The starting design was a 121-residue nanobody modelled against a bacterial ferredoxin, which it met mainly through CDR1 and CDR3. Every effect described here rests on a prediction of the complex and its interface, so neither the structures nor the outcomes were measured.

Target sequence: MARIIQNYEECIGCGTCAALCPKFWEMVEGEAKARPIGGKKDEETGEYELEVEESEIGCNQEAADACPVQIIQIR

Starting nanobody, numbered sequentially along the chain: QVQLQESGGGLVQAGGSLRLSCAASRSIDGIYMMNWYRQPPGMQRELVATILSSGRIYYADSVKGRFTISRDRARNTVYLQMNSLKPEDTGVYYCNAILIDLERRSAYDYWGQGTQVTVSS

The predicted pose of the binder on its target:
């Protein structure tokens, strides 16, 4: 299993991850930020996490690499 | 600040082609991401195509294989070549530019006025 982790609080709302990887990323209406679809928010850290099979990482690597503030990690 | 001016829209029969242009008021080399959106009658805007400064390109599934985004850096212009047009492609097409200010950790978006595309059956 791979873990996709997003520092949501530091997201600047550029929309790149949603454009490159719409299967896994959506823009949050009203907050001008993105989040991983189906991810769980850790209320203590404010980060979103999504677990996927390693074979299903897909476009998440491109989204993580392209994020201008580098707040998406795949562990 | 970036000003964006779309052109190339019009009336075309189904199966036809149009090429949209989006001229930017400054060098597109410094623009992080440029997008084409469209707004069908009575509906919300939807993303059609994306080009990053790196050259990475993305298309909505509904237009993949029919539309091609490209750029001409010398003219500071982004294009949308639309082939095999269908009536459902009808709408106002908007150019959108995203600039990133890393020092302020901010993204800024700029929009053109839109150009009408009407595809008749």
């Amino acid at each position: 299993m791979a873990r996709i982790i997003q520092n949501y609080e530091e997201c600047i709302g550029c929309g790149t991850c949603a454009a490159l990887c719409p299967k896994f990323w959506e823009m949050v209406e009203g907050e001008a930020k993105a989040r991983p679809i189906g991810g769980k928010k850790d209320e203590e850290t404010g980060e979103y996490e999504l677990e996927v099979e390693e074979s299903e990482i897909g476009c998440n690597q491109e989204a993580a690499d392209a994020c201008p503030v580098q707040i998406i990690q795949i562990r | 600040q970036v000003q964006l001016q779309e052109s190339g829209g019009g009336l075309v029969q189904a199966g036809g082609s149009l090429r949209l242009s989006c001229a930017a008021s400054r060098s597109i080399d410094g623009i992080y991401m440029m997008n084409w959106y469209r707004q069908p009658p009575g509906m919300q805007r939807e993303l059609v195509a994306t080009i990053l400064s790196s050259g990475r390109i993305y298309y909505a599934d509904s237009v993949k294989g029919r539309f091609t985004i490209s750029r001409d850096r010398a003219r500071n212009t982004v294009y949308l070549q639309m082939n095999s047009l269908k009536p459902e492609d009808t709408g106002v097409y908007y150019c959108n530019a995203i600039l990133i200010d890393l020092e302020r950790r901010s993204a800024y978006d700029y929009w053109g006025q839109g150009t009408q595309v009407t595809v008749s059956s």

In CDR1, Y32 lay against target T16 and P68 and hydrogen-bonded to the backbone of target A66, while M33 also touched T16. Framework L47 rested on target A19. In CDR3, I100 contacted target I12 and P68, and A107 contacted target C14. R105, in the same loop, formed a salt bridge and a backbone hydrogen bond with target E10 and leaned on target I12 and V69. Substitutions below are always in the nanobody, and each trial was built on and compared with the current lead, initially this design.

Trial 1 made I98T in CDR3, where the isoleucine only grazed target C14. The predicted effect was neutral, and the lead was unchanged. T98 sat against C14, and nanobody L102 picked up target P68, but these added contacts brought no clear benefit.

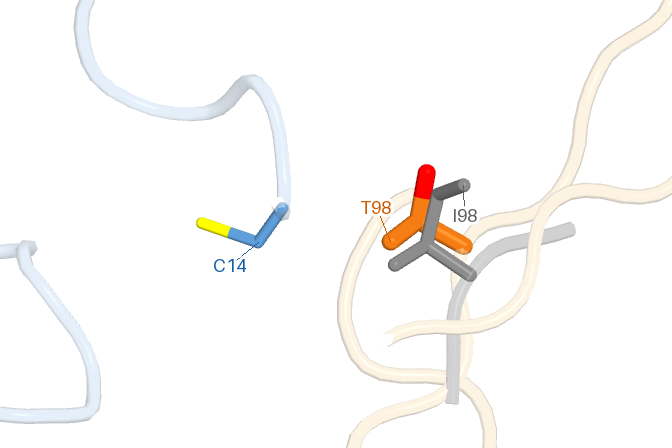
I98T beside target C14, with the old side chain in gray, the new one in orange and the target in blue. Throughout, dashed lines are the polar contacts of just the one model drawn; the discussion ignores those that don't recur across predictions.

Trial 2 combined R56F/Y58Q/I100P/A107L. In CDR2, R56 and Y58 had brushed target E62 and L20, respectively; I100 had touched target I12 and P68, and A107 target C14. The variant was predicted to bind much worse and was dropped. It could not be placed reliably on the target. Proline may have distorted CDR3, or leucine may have crowded the space near C14, but the four effects could not be separated.

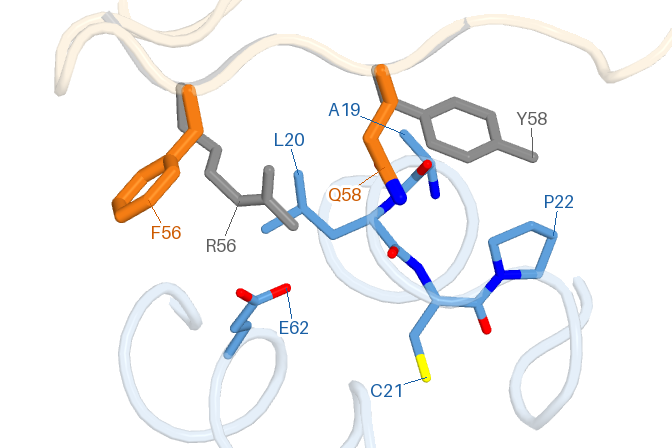
Y58Q and R56F laid onto the earlier pose, near target A19, L20, C21, P22 and E62.

Trial 3 paired Y32N/A107F, replacing the tyrosine that reached target T16, A66 and P68 and the alanine next to target C14. The pair was computed to be unfavorable and was not kept. The binding mode was again uncertain. Asparagine lacks the reach of tyrosine, and phenylalanine needs far more room than alanine, so either could have been responsible.

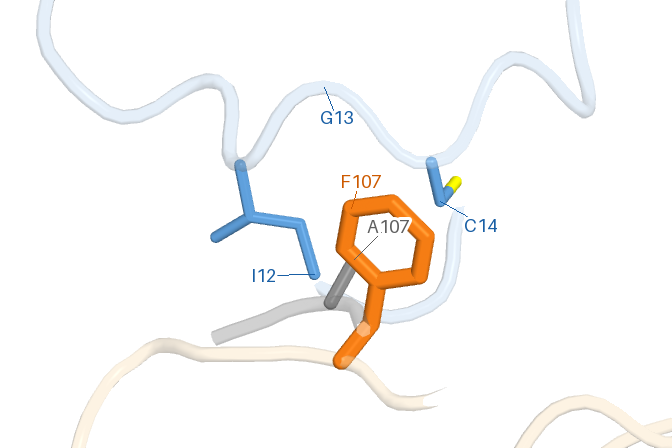
A107F near target I12, G13 and C14.

Trial 4 tested Y58I, at the CDR2 position that had only skimmed target L20. It was predicted to stabilize the complex and became the current lead. I58 settled against L20, while nanobody R56 gained contact with target E62 and L102 with target P68; R105 lost its hydrogen bond to the target E10 backbone. A nonpolar side chain without tyrosine's hydroxyl probably suited the exposed leucine on this target helix.

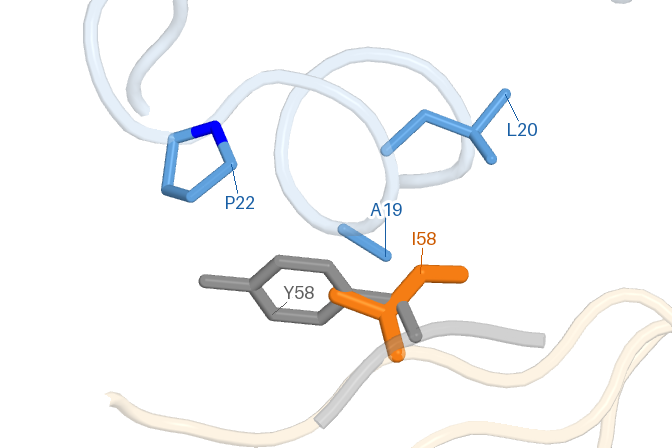
Y58I beside target A19, L20 and P22.

Trial 5 introduced M33F/L52M/I98F/S106G. In the lead, M33 touched target G15 and T16, L52 of CDR2 touched target T16 and L20, I98 met target C14, and S106 of CDR3 lay at the edge of target I12. The predicted effect was strongly negative, and the lead stood. No dependable pose emerged. Two new rings near the target's C14 to T16 stretch may have been too bulky, and glycine may have loosened CDR3.

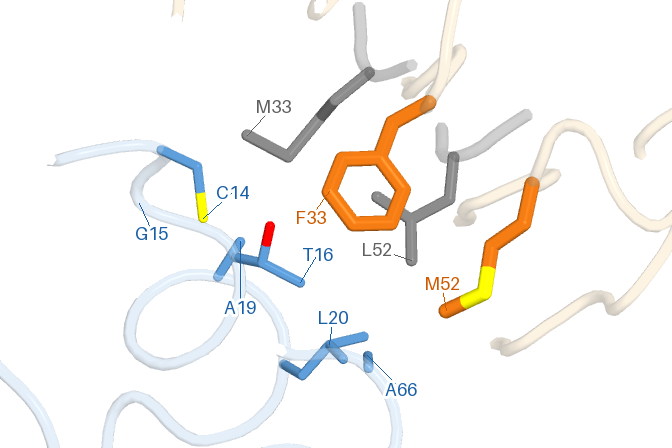
M33F and L52M near target C14, G15, T16, A19, L20 and A66.

Trial 6 made I98L/D109H in CDR3. I98 had rested on target C14, and D109 had no consistent partner. This variant was predicted to bind better and took over as the lead. L98 kept the C14 contact, and H109 hydrogen-bonded to the C14 backbone. The pose also shifted: nanobody Y32 and L52 left target T16 to lie against target A66, and L47 reached target L20. The new bond, and the removal of a negative charge facing an acidic target, were plausible reasons, although neither substitution was tested alone.

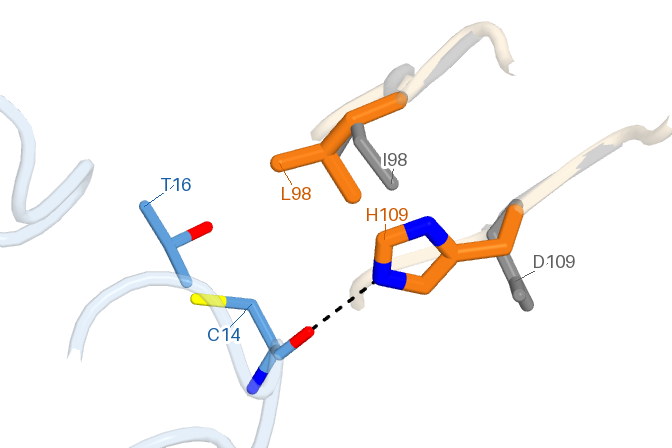
I98L and D109H near target C14 and T16, with the old binder laid onto the new pose.

Trial 7 tested Y32F. The tyrosine had been hydrogen-bonded to the target A66 backbone and in contact with A66 and P68. The substitution was predicted to destabilize the complex severely and was rejected. F32 still met P68, but the hydrogen bond and the A66 contact disappeared, and nanobody L52 also lost A66. Since only a hydroxyl had been removed, that group was probably what anchored CDR1 to the target backbone.

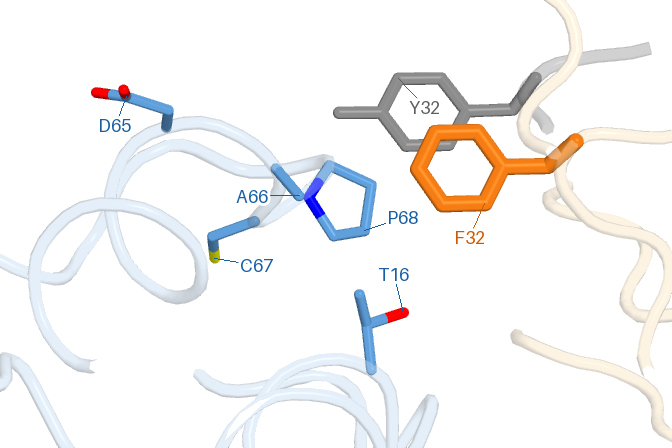
Y32F near target T16, D65, A66, C67 and P68.

Trial 8 made I100V, shortening the CDR3 residue that spanned target I12 and P68. Predicted binding was essentially unchanged, and the lead kept its isoleucine. V100 held P68 but no longer reached I12, suggesting that this I12 contact was dispensable.

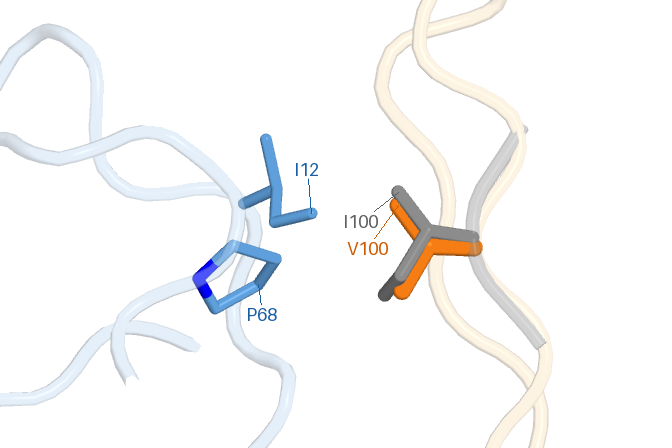
I100V near target I12 and P68.

Trial 9 combined Y32H/R56I/R105N/S106R. Y32 had engaged target A66 and P68, and R56 had formed a salt bridge with target D65. R105 had made both its bonds to target E10 and touched target I12, which S106 only grazed. The set was computed to be unfavorable and was discarded. H32 kept P68 but hydrogen-bonded to target T16 in place of A66. I56 had only slight contact with target L20, N105 with I12 and V69, and R106 with I12. Nanobody M33 gained target A19 and L52 traded A66 for L20, while L47 lost L20 and I58 lost target E62. Giving up two salt bridges and the A66 bond together probably outweighed the gains.

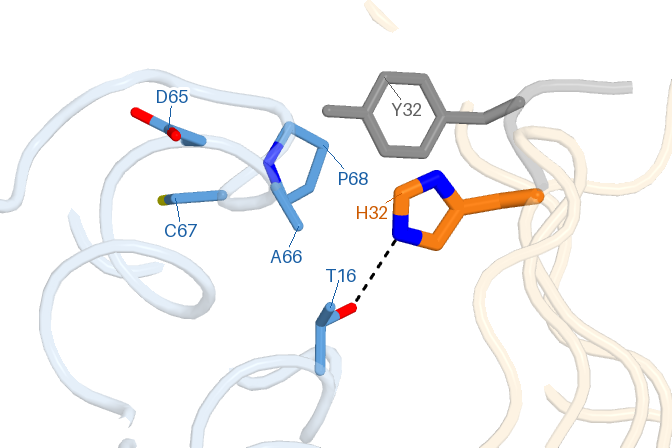
Y32H near target T16, D65, A66, C67 and P68.

Trial 10 tested H109F, replacing the histidine bonded to the target C14 backbone. The predicted effect was negative, so histidine stayed. F109 lay against C14, but its ring could not make the hydrogen bond. Nanobody Y32 and L52 slipped off target A66 toward T16 and L20, respectively, and L47 lost L20, partly undoing the rearrangement of trial 6. A polar group at 109 therefore seemed to help hold that pose.

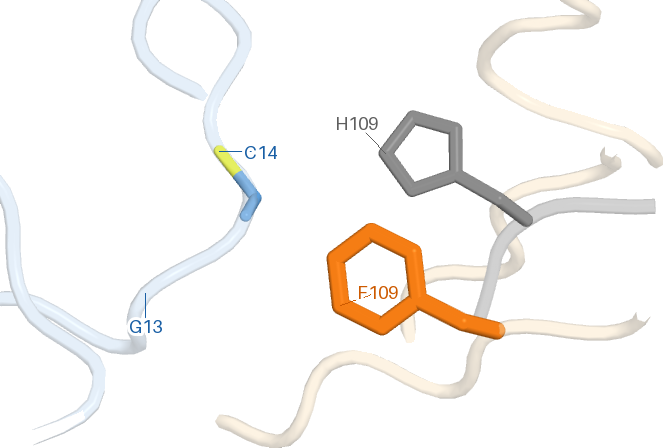
H109F beside target G13 and C14.

Trial 11 made L102Y in CDR3, where leucine had only marginal contact with target P68 and V69. The substitution was computed to be favorable and was carried forward. Y102 hydrogen-bonded to the P68 backbone, while nanobody Y32 kept its bond to target A66 but lay less closely against it. The longer, hydroxyl-bearing side chain probably reached a backbone carbonyl that leucine could not use.

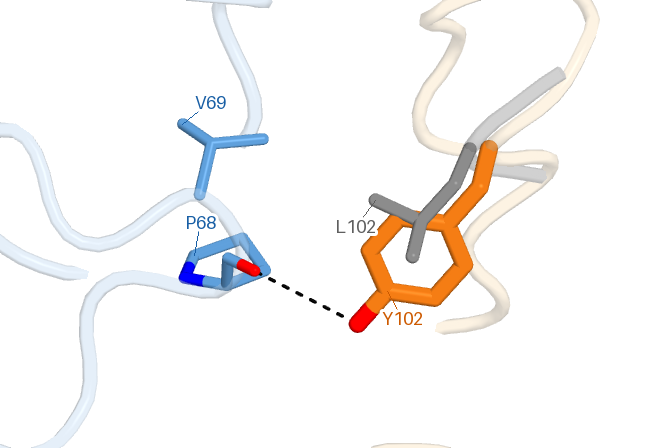
L102Y near target P68 and V69.

Trial 12 paired S54T/I58F in CDR2. S54 had no regular target contact, and I58 touched target L20 and E62. The variant was predicted to bind about as well as the lead and was not adopted. T54 likewise found no partner, and F58 added target A66 to the existing contacts. The position apparently had room for a nonpolar ring, though the wider contact gave no evident gain.

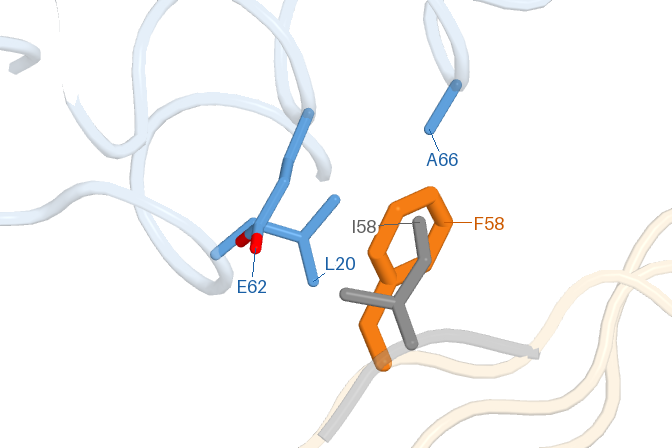
I58F among target L20, E62 and A66.

Trial 13 combined M33A/I58F/I100V/S106R. M33 had touched target T16, I58 target L20 and E62, and I100 target I12 and P68, while S106 had skimmed I12. The combination was predicted to stabilize the complex, and all four substitutions entered the lead. A33 made no lasting contact, F58 spread across L20, E62, D65 and A66, V100 kept P68, and R106 still only brushed I12. I58F and I100V had each appeared in a neutral trial, and the contacts did not single out a cause. Less bulk at 33 or more positive charge near the acidic target might have contributed.

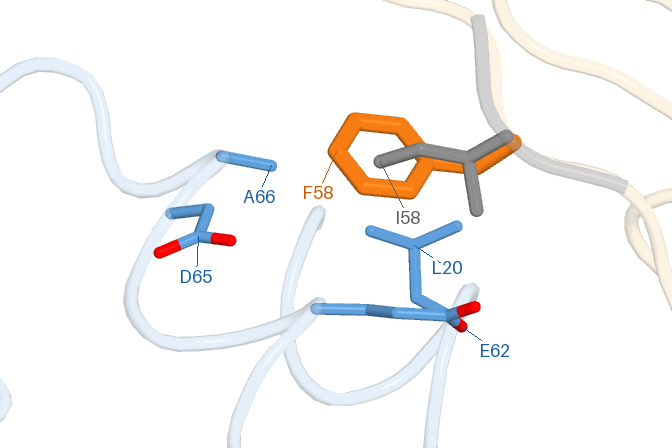
I58F among target L20, E62, D65 and A66.

Trial 14 made Y32L/Y102R. The two tyrosines had hydrogen-bonded to the backbones of target A66 and P68, respectively, and Y32 also rested on P68. The pair was computed to be highly unfavorable and was set aside. L32 retained only the P68 contact, and R102 had no stable partner. Nanobody A107 gained a backbone hydrogen bond with target I12, but Y37, R56 and F58 lost close contact with target A19, D65 and E62, respectively. Nanobody D61 also came near the like charge of E62. Losing both tyrosine bonds probably unsettled the wider interface.

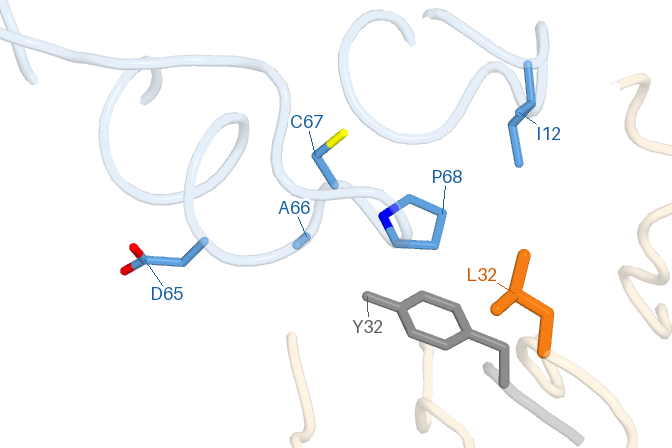
Y32L near target I12, D65, A66, C67 and P68.

Trial 15 tested Y102S/H109K, changing the residues bonded to the backbones of target P68 and C14. The variant was predicted to bind far worse, leaving the lead in place. K109 preserved the C14 bond, whereas S102 lost touch with the target. Serine was probably too short to put its hydroxyl where tyrosine's had been, although a cost from lysine could not be excluded.

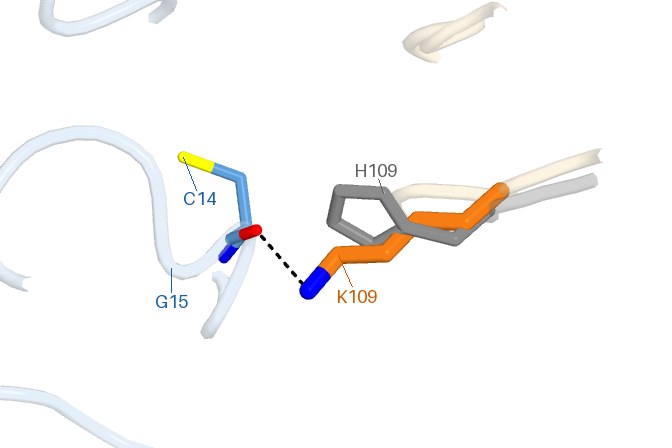
H109K beside target C14 and G15.

Trial 16 made Y32I, at the tyrosine that bonded to target A66 and lay on P68. The predicted effect was large and negative, and the substitution was not retained. I32 made no bond to A66 and scarcely reached P68, and framework K64 lost its salt bridge with target E62. As with the other replacements here, the likely problem was the absence of a hydrogen-bond donor at tyrosine's reach.

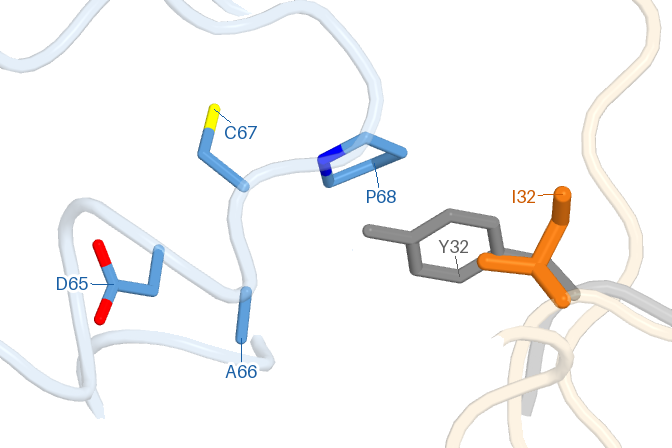
Y32I near target D65, A66, C67 and P68.

The best design overall was the lead from trial 13, carrying M33A/Y58F/I98L/I100V/L102Y/S106R/D109H relative to the start. It was predicted to bind much better than the starting nanobody, and its interface was modelled with confidence.

Final sequence: QVQLQESGGGLVQAGGSLRLSCAASRSIDGIYAMNWYRQPPGMQRELVATILSSGRIFYADSVKGRFTISRDRARNTVYLQMNSLKPEDTGVYYCNALLVDYERRRAYHYWGQGTQVTVSS

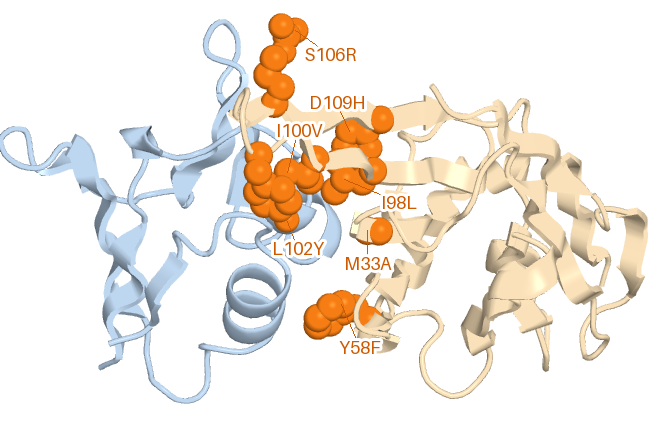
The final complex, with the target in pale blue, the nanobody in pale orange and the side chains that differ from the start as orange spheres.

Against this ferredoxin, the predictions favored side chains able to hydrogen-bond to exposed target backbone: Y32 to A66, Y102 to P68 and H109 to C14. Single substitutions supported each of these, with Y32 the most firmly established. Nonpolar residues filled in around them: F58 over target L20 and the E62 to A66 helix, L52 on A66, L47 on A19 and L20, Y37 on A19, L98 and a small A107 on C14, and valine or isoleucine at 100 on P68. Basic residues matched the acidic surface, with R105 pairing with target E10, R56 with D65 and K64 with E62, though none was tested alone.

The predictions argued against replacing Y32, even with phenylalanine, and against nonpolar residues that could not make the backbone bonds at 102 or 109. More tentatively, because the evidence came from combined substitutions, they disfavored serine or arginine at 102, removal of the salt-bridging arginines, proline at 100 and added bulk at 33, 98 or 107.